Q: The target is a BON domain-containing protein from Hyphomicrobiales.

Target sequence: MAAEPFKPFTDDAAALTIGGMTVENGTDRISLSGSLDLARDRQGLDHAKALRSTLDGVIAVLEAERRLPARATVAKPAVATRKPNPFA

Starting minibinder: SKRVIIALYKILDNIDAIIAMLQMNIEKYQRAYRSASPEEQKIIEKLLTKLAKSKQKHKKMVRKYDEILDLAMELYEIRKARGGAEDDDDN

Here is the predicted structure of the unmutated complex.
Amino acid sequence: MAAEPFKPFTDDAAALTIGGMTVENGTDRISLSGSLDLARDRQGLDHAKALRSTLDGVIAVLEAERRLPARATVAKPAVATRKPNPFA
Amino acid sequence: SKRVIIALYKILDNIDAIIAMLQMNIEKYQRAYRSASPEEQKIIEKLLTKLAKSKQKHKKMVRKYDEILDLAMELYEIRKARGGAEDDDDN
Repeated sequence: MAAEPFKPFTDDAAALTIGGMTVENGTDRISLSGSLDLARDRQGLDHAKALRSTLDGVIAVLEAERRLPARATVAKPAVATRKPNPFA
Repeated sequence: SKRVIIALYKILDNIDAIIAMLQMNIEKYQRAYRSASPEEQKIIEKLLTKLAKSKQKHKKMVRKYDEILDLAMELYEIRKARGGAEDDDDN
């Protein structure tokens, strides 16, 4: 039904979609991928409002951080941290 | 035990493959969205949300299994270091 507020940067496996754009919650990052066309119609307005609501929540969390680093300490979404199988 | 550790790696490989397949489908529907009819777009939005949520859940499973694997490796090394912990096939 209507989604509750997205809890930015929590380990809740949350995601939502605005048009052709997907928003995926993560503890270290929030990923926006795909594309979003904001057409000059009611749907475009609704999508723009949804995007604004999402970003407002993200900004609120980031602004509340006591020590917000200039860059994430672990900024490697493609870097594997798992050790190779020692019994392969 | 070695058998538990090997099984955990296999579980993780399978989950990684599922995540990759989910990602492929997400990207496919993201591309299809712009040329879809309004009716199709509503369905695609639902599909994208469900696929993305499933991907996030599987990523969370990976993190849980990685923690379990780390503990299993730590236990194996402790038992091996005590000299009597030759890994029984059933451990």

A: Every structure and binding effect here is computed, not measured.

Q: The first mutant combines Y33L, R34N and L69H. In the binder's first helix, Tyr33 lies against target Gly19 and Gly20, and Arg34 forms a salt bridge with target Asp37. In the second, Leu69 touches target Arg82. What happens?

A: The trio is predicted to weaken binding, so the starting sequence remains the working design. No reliable bound structure emerges, and this mutant alone cannot show which swap is responsible.

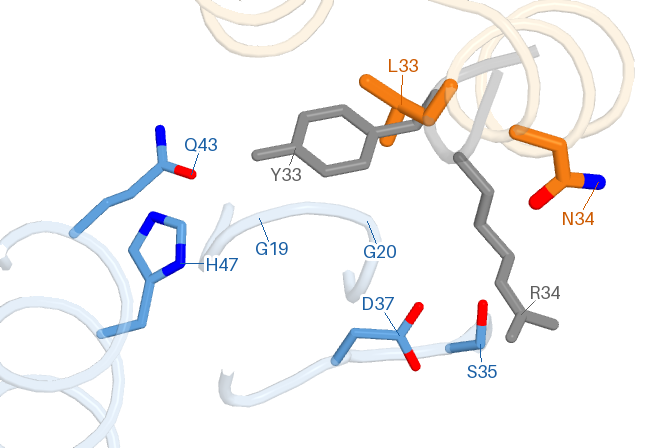
Y33L and R34N near target Gly19, Gly20 and Asp37, with old side chains gray, new ones orange and target residues blue. Here and below, any dashes link polar atoms that lie close in one sampled model; the text follows the consensus of the predictions, so the two can differ.

Q: What about R63K, in the second helix, where arginine pairs with target Asp11?

A: Predicted binding is about the same. Lysine keeps the salt bridge, so either positive side chain seems to serve. Ties are not carried forward.

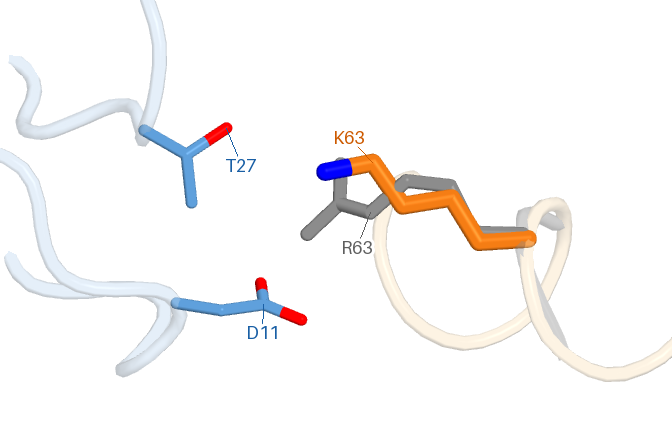
R63K beside target Asp11 and Thr27.

Q: D66Y replaces a second-helix aspartate that forms a salt bridge with target Arg82. How does it fare?

A: It ties by the score. Tyrosine rests against Arg82 and hydrogen-bonds to it, perhaps making up for the lost charge pair.

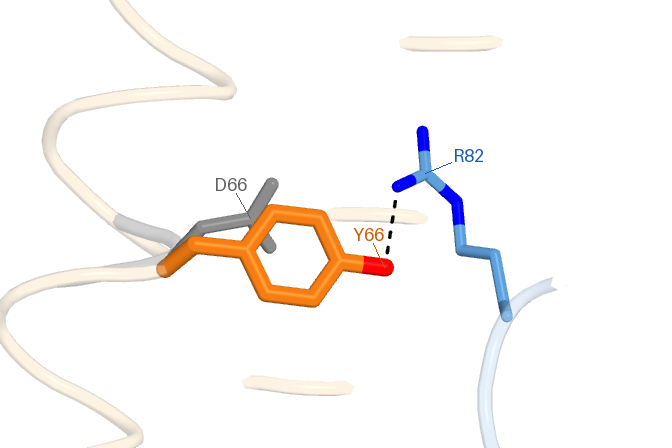
D66Y beside target Arg82.

Q: Next come Y9P, L48V and Q56K. Binder Tyr9 lies along target Arg82 and Pro84 through Pro86, hydrogen-bonding to the backbone of Lys83 and Pro84. Binder Leu48 touches target Thr17, while binder Gln56 meets target Ala13 and Glu24 and hydrogen-bonds to the Asn25 backbone.

A: By the model, this mutant is about as likely to bind. Pro9 only grazes target Asn85, but Val48 adds target Thr22 and Lys56 adds target Asp12. Elsewhere, hydrogen bonds to target Gln43 appear, while backbone hydrogen bonds with Thr17 and Asp11 are lost. Gains may offset losses.

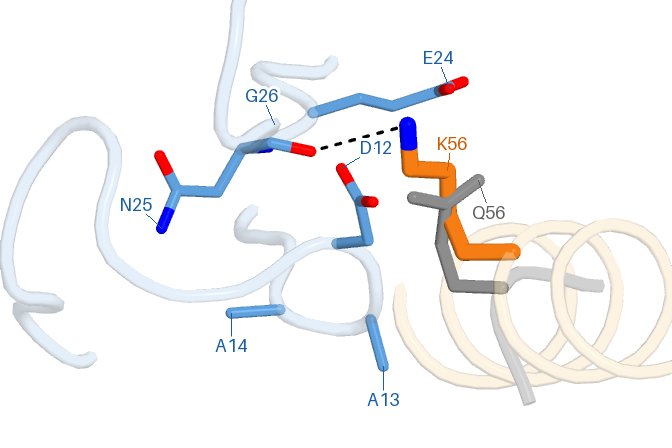
Q56K among target Asp12, Ala13, Glu24 and Asn25.

Q: And D13L, at a first-helix position with no lasting target contact?

A: Predicted binding hardly moves. Leucine finds no steady partner either, which probably explains it.

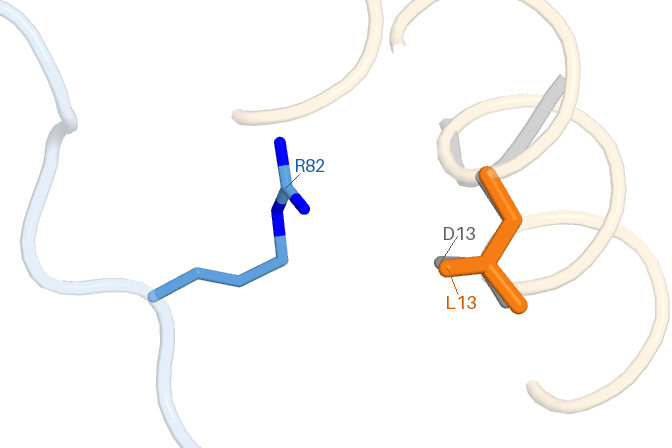
D13L with target Arg82.

Q: M73I changes a second-helix methionine resting on target Pro86. What follows?

A: The two are level by the score. Isoleucine loses the contact, suggesting that it contributes little.

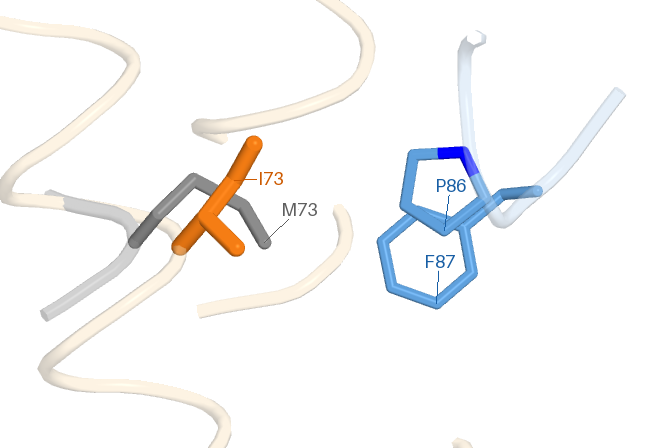
M73I near target Pro86 and Phe87.

Q: V4T, H58Y and K64E alter three helical binder residues, none in steady contact with the target. What is the result?

A: Binding is predicted to stay much the same. The replacements also remain out of the interface.

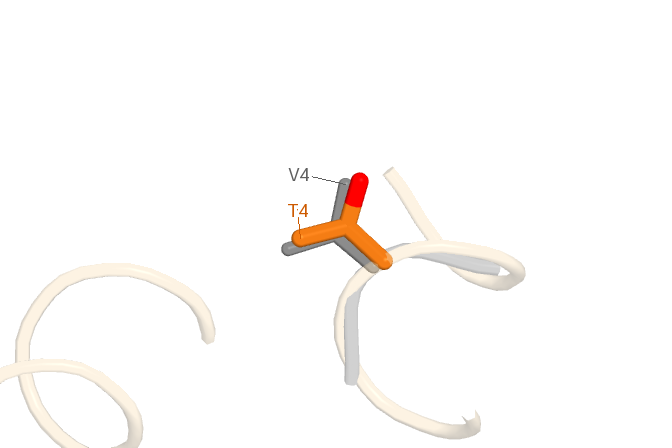
V4T, with no target residue near enough to draw.

Q: What does L69Y do, where the binder's leucine leans on target Arg82?

A: It is neither superior nor inferior by the score. Tyrosine merely brushes target Pro86, so the leucine's contact appears dispensable.

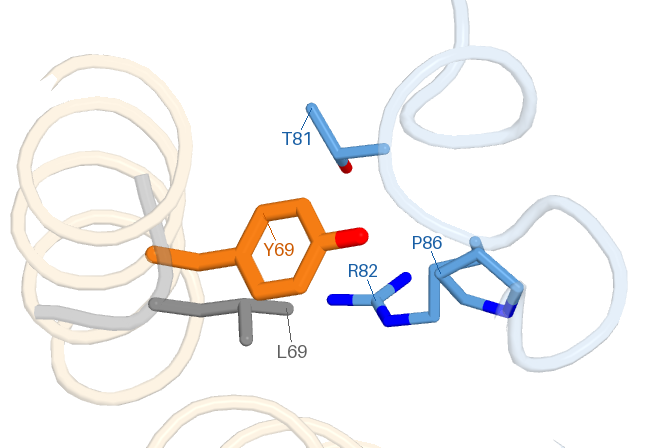
L69Y near target Thr81, Arg82 and Pro86.

Q: Now Y9H, Q30R and Q56E. Binder Tyr9 lines the target's Arg82 to Pro86 loop, and Gln56 sits against target Ala13 and Glu24. Binder Gln30 hydrogen-bonds to target strand residues Thr22 and Ser33.

A: This mutant is less likely to bind, by the model, and its placement is uncertain. Glutamate might repel target Glu24, or arginine might fit the glutamine's site poorly, but their effects cannot be separated.

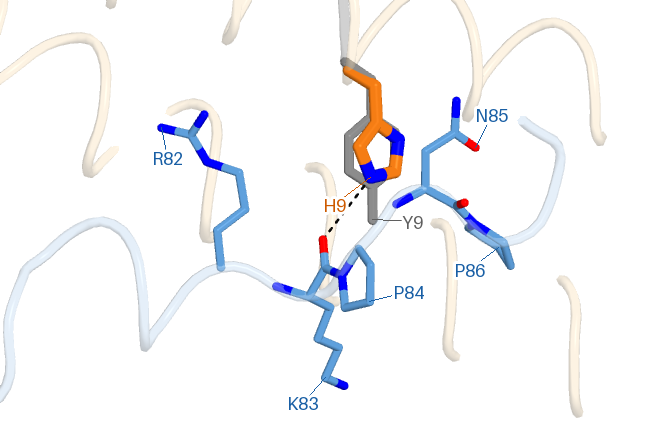
Y9H along target Arg82 through Pro86.

Q: D66W puts tryptophan in place of the aspartate paired with target Arg82. How does that compare?

A: Predicted binding is essentially unchanged. Tryptophan lies against Arg82, while binder Tyr9, Leu12 and Leu69 lose their packing there. It may simply trade one set of contacts for another.

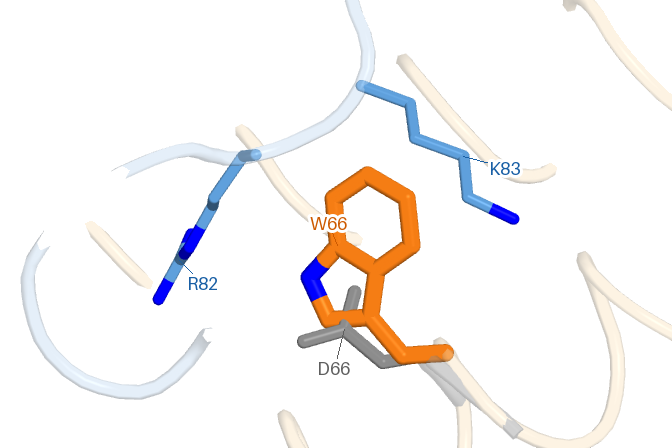
D66W beside target Arg82 and Lys83.

Q: What about Y33L alone, replacing the ring that covers target Gly19 and Gly20?

A: That swap is predicted to diminish binding, and it yields no dependable complex. Glycines leave their backbone exposed, and a flat ring plausibly covers it better than branched leucine. This could also account for the first mutant's decline.

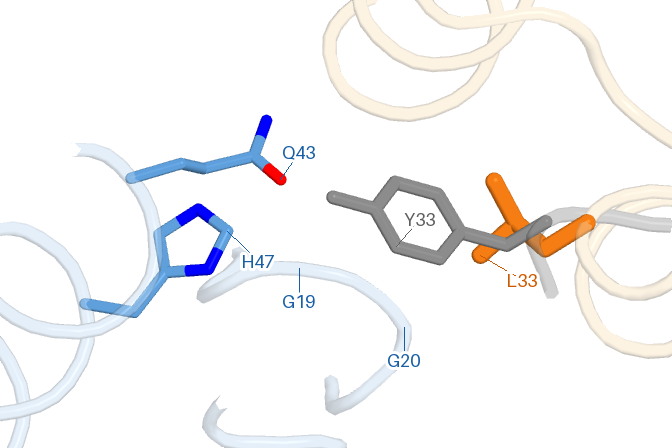
Y33L near target Gly19, Gly20, Gln43 and His47.

Q: L22N changes a first-helix leucine with no regular target partner. Does it matter?

A: The score puts it on a par with the working design. Asparagine makes no lasting contact either.

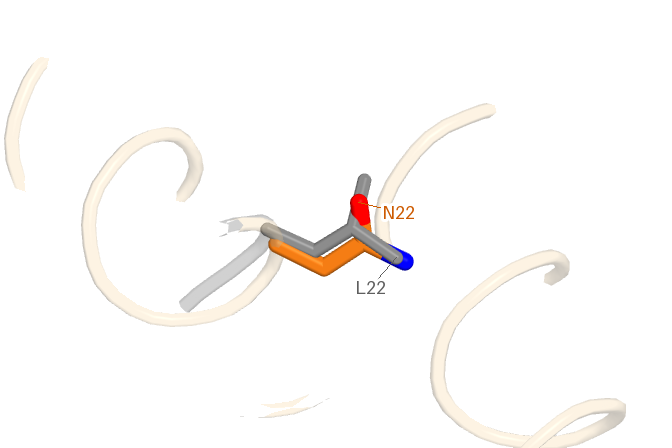
L22N, with no target residue within drawing range.

Q: Consider R34L, A52Q and K55R. Binder Arg34 pairs with target Asp37, and Lys55 with target Glu24. Binder Ala52, in the second helix, just reaches target Ala15, Thr22 and Glu24.

A: Together they are predicted to weaken binding greatly, leaving no trustworthy arrangement to inspect. Losing a salt bridge and crowding the target's strands with glutamine are both possible causes.

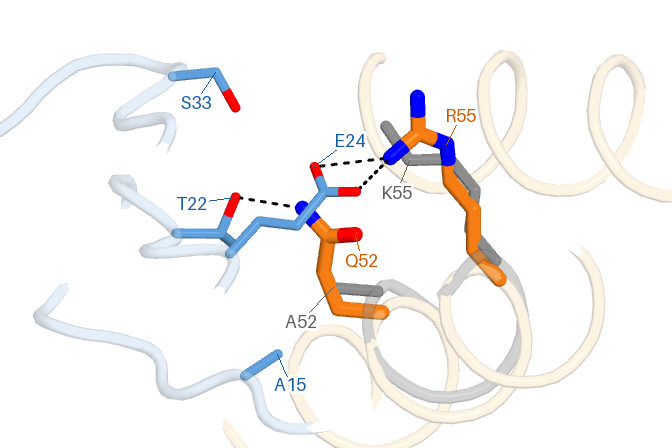
A52Q and K55R facing target Ala15, Thr22, Glu24 and Ser33.

Q: Q56L replaces the glutamine that touches target Ala13 and Glu24 and hydrogen-bonds to the Asn25 backbone. What happens?

A: It is predicted to strengthen binding, and this mutant becomes the working design. Leucine gives up the hydrogen bond but still fits against Ala13 and Glu24. A nonpolar side chain may better suit alanine's methyl group and the hydrocarbon part of glutamate.

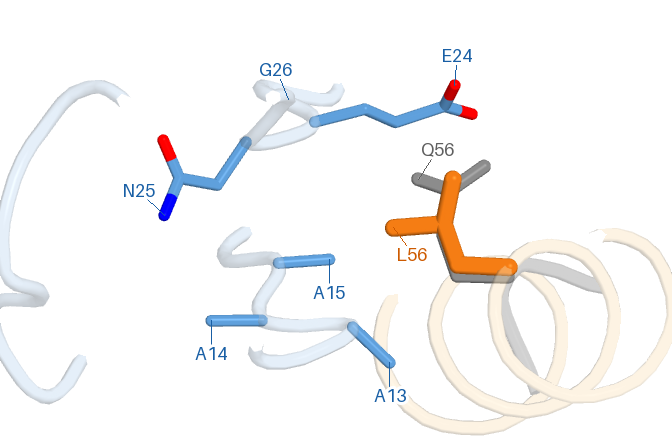
Q56L among target Ala13, Glu24 and Asn25.

Q: On that background come Y9T, Y33N and V62E. Binder Tyr9 lines the target's Arg82 loop, Tyr33 covers the target's glycine pair, and Val62 skims Arg82.

A: The mutant is inferior by the score. Thr9 hydrogen-bonds to target Asn85, and Asn33 keeps only target Gly20. Binder Glu62 and Asp70 gain salt bridges to target Arg82 and Lys83, respectively, but these apparently cannot make up for the reduced packing.

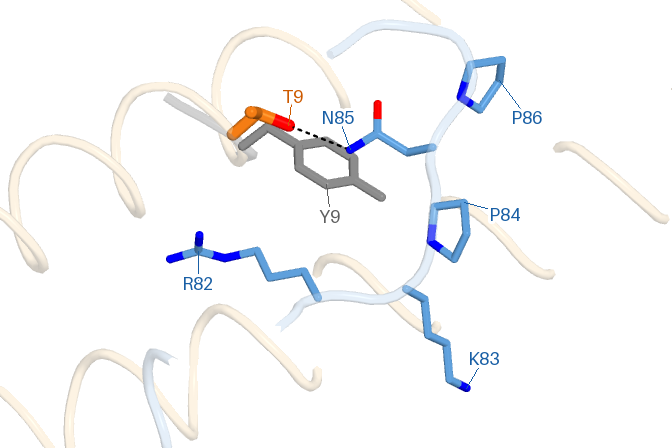
Y9T along target Arg82 through Pro86.

Q: What of Y9I, L48D and R63P? These replace that same loop-lining tyrosine, the leucine on target Thr17, and the arginine that began paired with target Asp11.

A: By the model, binding becomes far less likely, and no clear docking emerges. Proline could disrupt the second helix, and aspartate puts a charge at a packing site, though neither is tested alone.

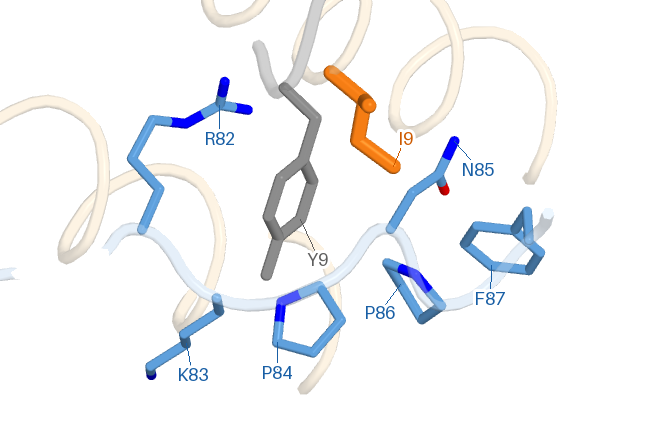
Y9I beside target Arg82 through Phe87.

Q: Next are P38G, E40G and D66E. Binder Pro38, in the loop between the helices, and Glu40, early in the second, have no steady target contacts. Binder Asp66 pairs with target Arg82.

A: This combination is predicted to boost binding greatly, and all three swaps join Q56L in the working design. Glu66 keeps the salt bridge and neither glycine engages the target, so the contacts do not explain the gain. Longer reach or a more flexible turn might help, but no single swap can take the credit.

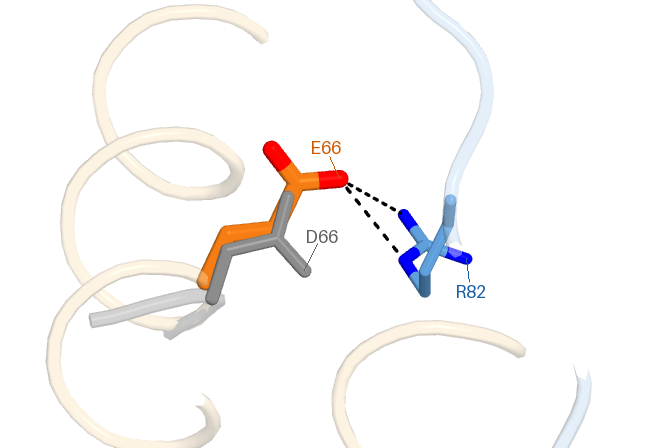
D66E beside target Arg82.

Q: A52N changes the alanine lightly touching target Ala15, Thr22 and Glu24. How does it fare?

A: It is far inferior by the score and is not kept. Asparagine hydrogen-bonds to target Thr17 and Thr22, but other contacts shift: binder Arg34 loses its bonds to target Ser35 and Asp37, and binder Glu45 comes off Thr17. The larger side chain probably disturbs a close fit, consistent with the earlier mutant containing A52Q.

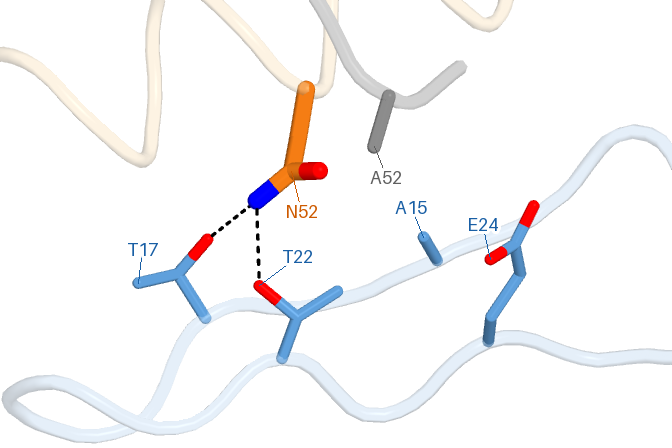
A52N facing target Ala15, Thr17, Thr22 and Glu24.

Q: Which design comes out best overall?

A: The one carrying P38G, E40G, Q56L and D66E. By the model, it is far more likely to bind than the start, and its interface is predicted with confidence.

Its sequence: SKRVIIALYKILDNIDAIIAMLQMNIEKYQRAYRSASGEGQKIIEKLLTKLAKSKLKHKKMVRKYEEILDLAMELYEIRKARGGAEDDDDN

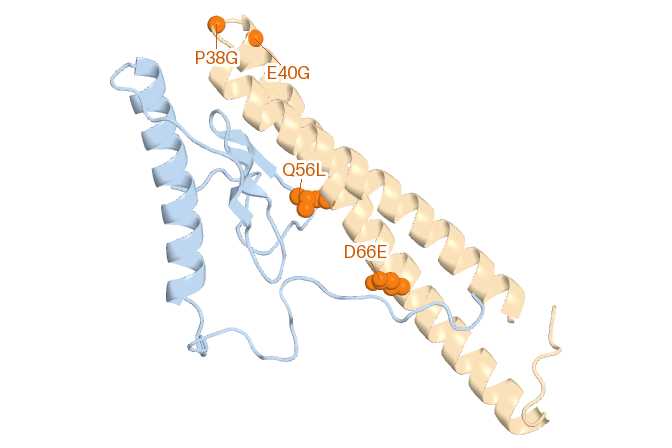
The whole final complex, with the target pale blue, the binder pale orange and the changed side chains as orange spheres.

Q: What does this target want from a binder?

A: Along the target's strands and neighboring loops, the predictions favor an aromatic ring at binder position 33 over Gly19 and Gly20, a small residue at 52, and nonpolar leucine at 56. Single swaps support each. Around them, polar Gln30, Glu45 and Thr49 supply modelled hydrogen bonds, while positive side chains meet target acids: Arg34 with Asp37, Lys55 with Glu24, and Lys60 and Arg63 with Asp12.

At the other patch, target Arg82 pairs with binder Asp16 and Glu66, the latter favored in combination with glycines at 38 and 40. Binder Lys2, Ile5, Ile6 and Tyr76 surround target Phe87. Binder Tyr9 lines this loop, although one combination tolerates its loss, and positions 69 and 73 appear forgiving.

The predictions argue against shrinking Tyr33 or enlarging Ala52 and, less certainly, against acids at 48 or 56 and proline at 63. They favor preserving a close fit over adding hydrogen bonds or salt bridges at its expense.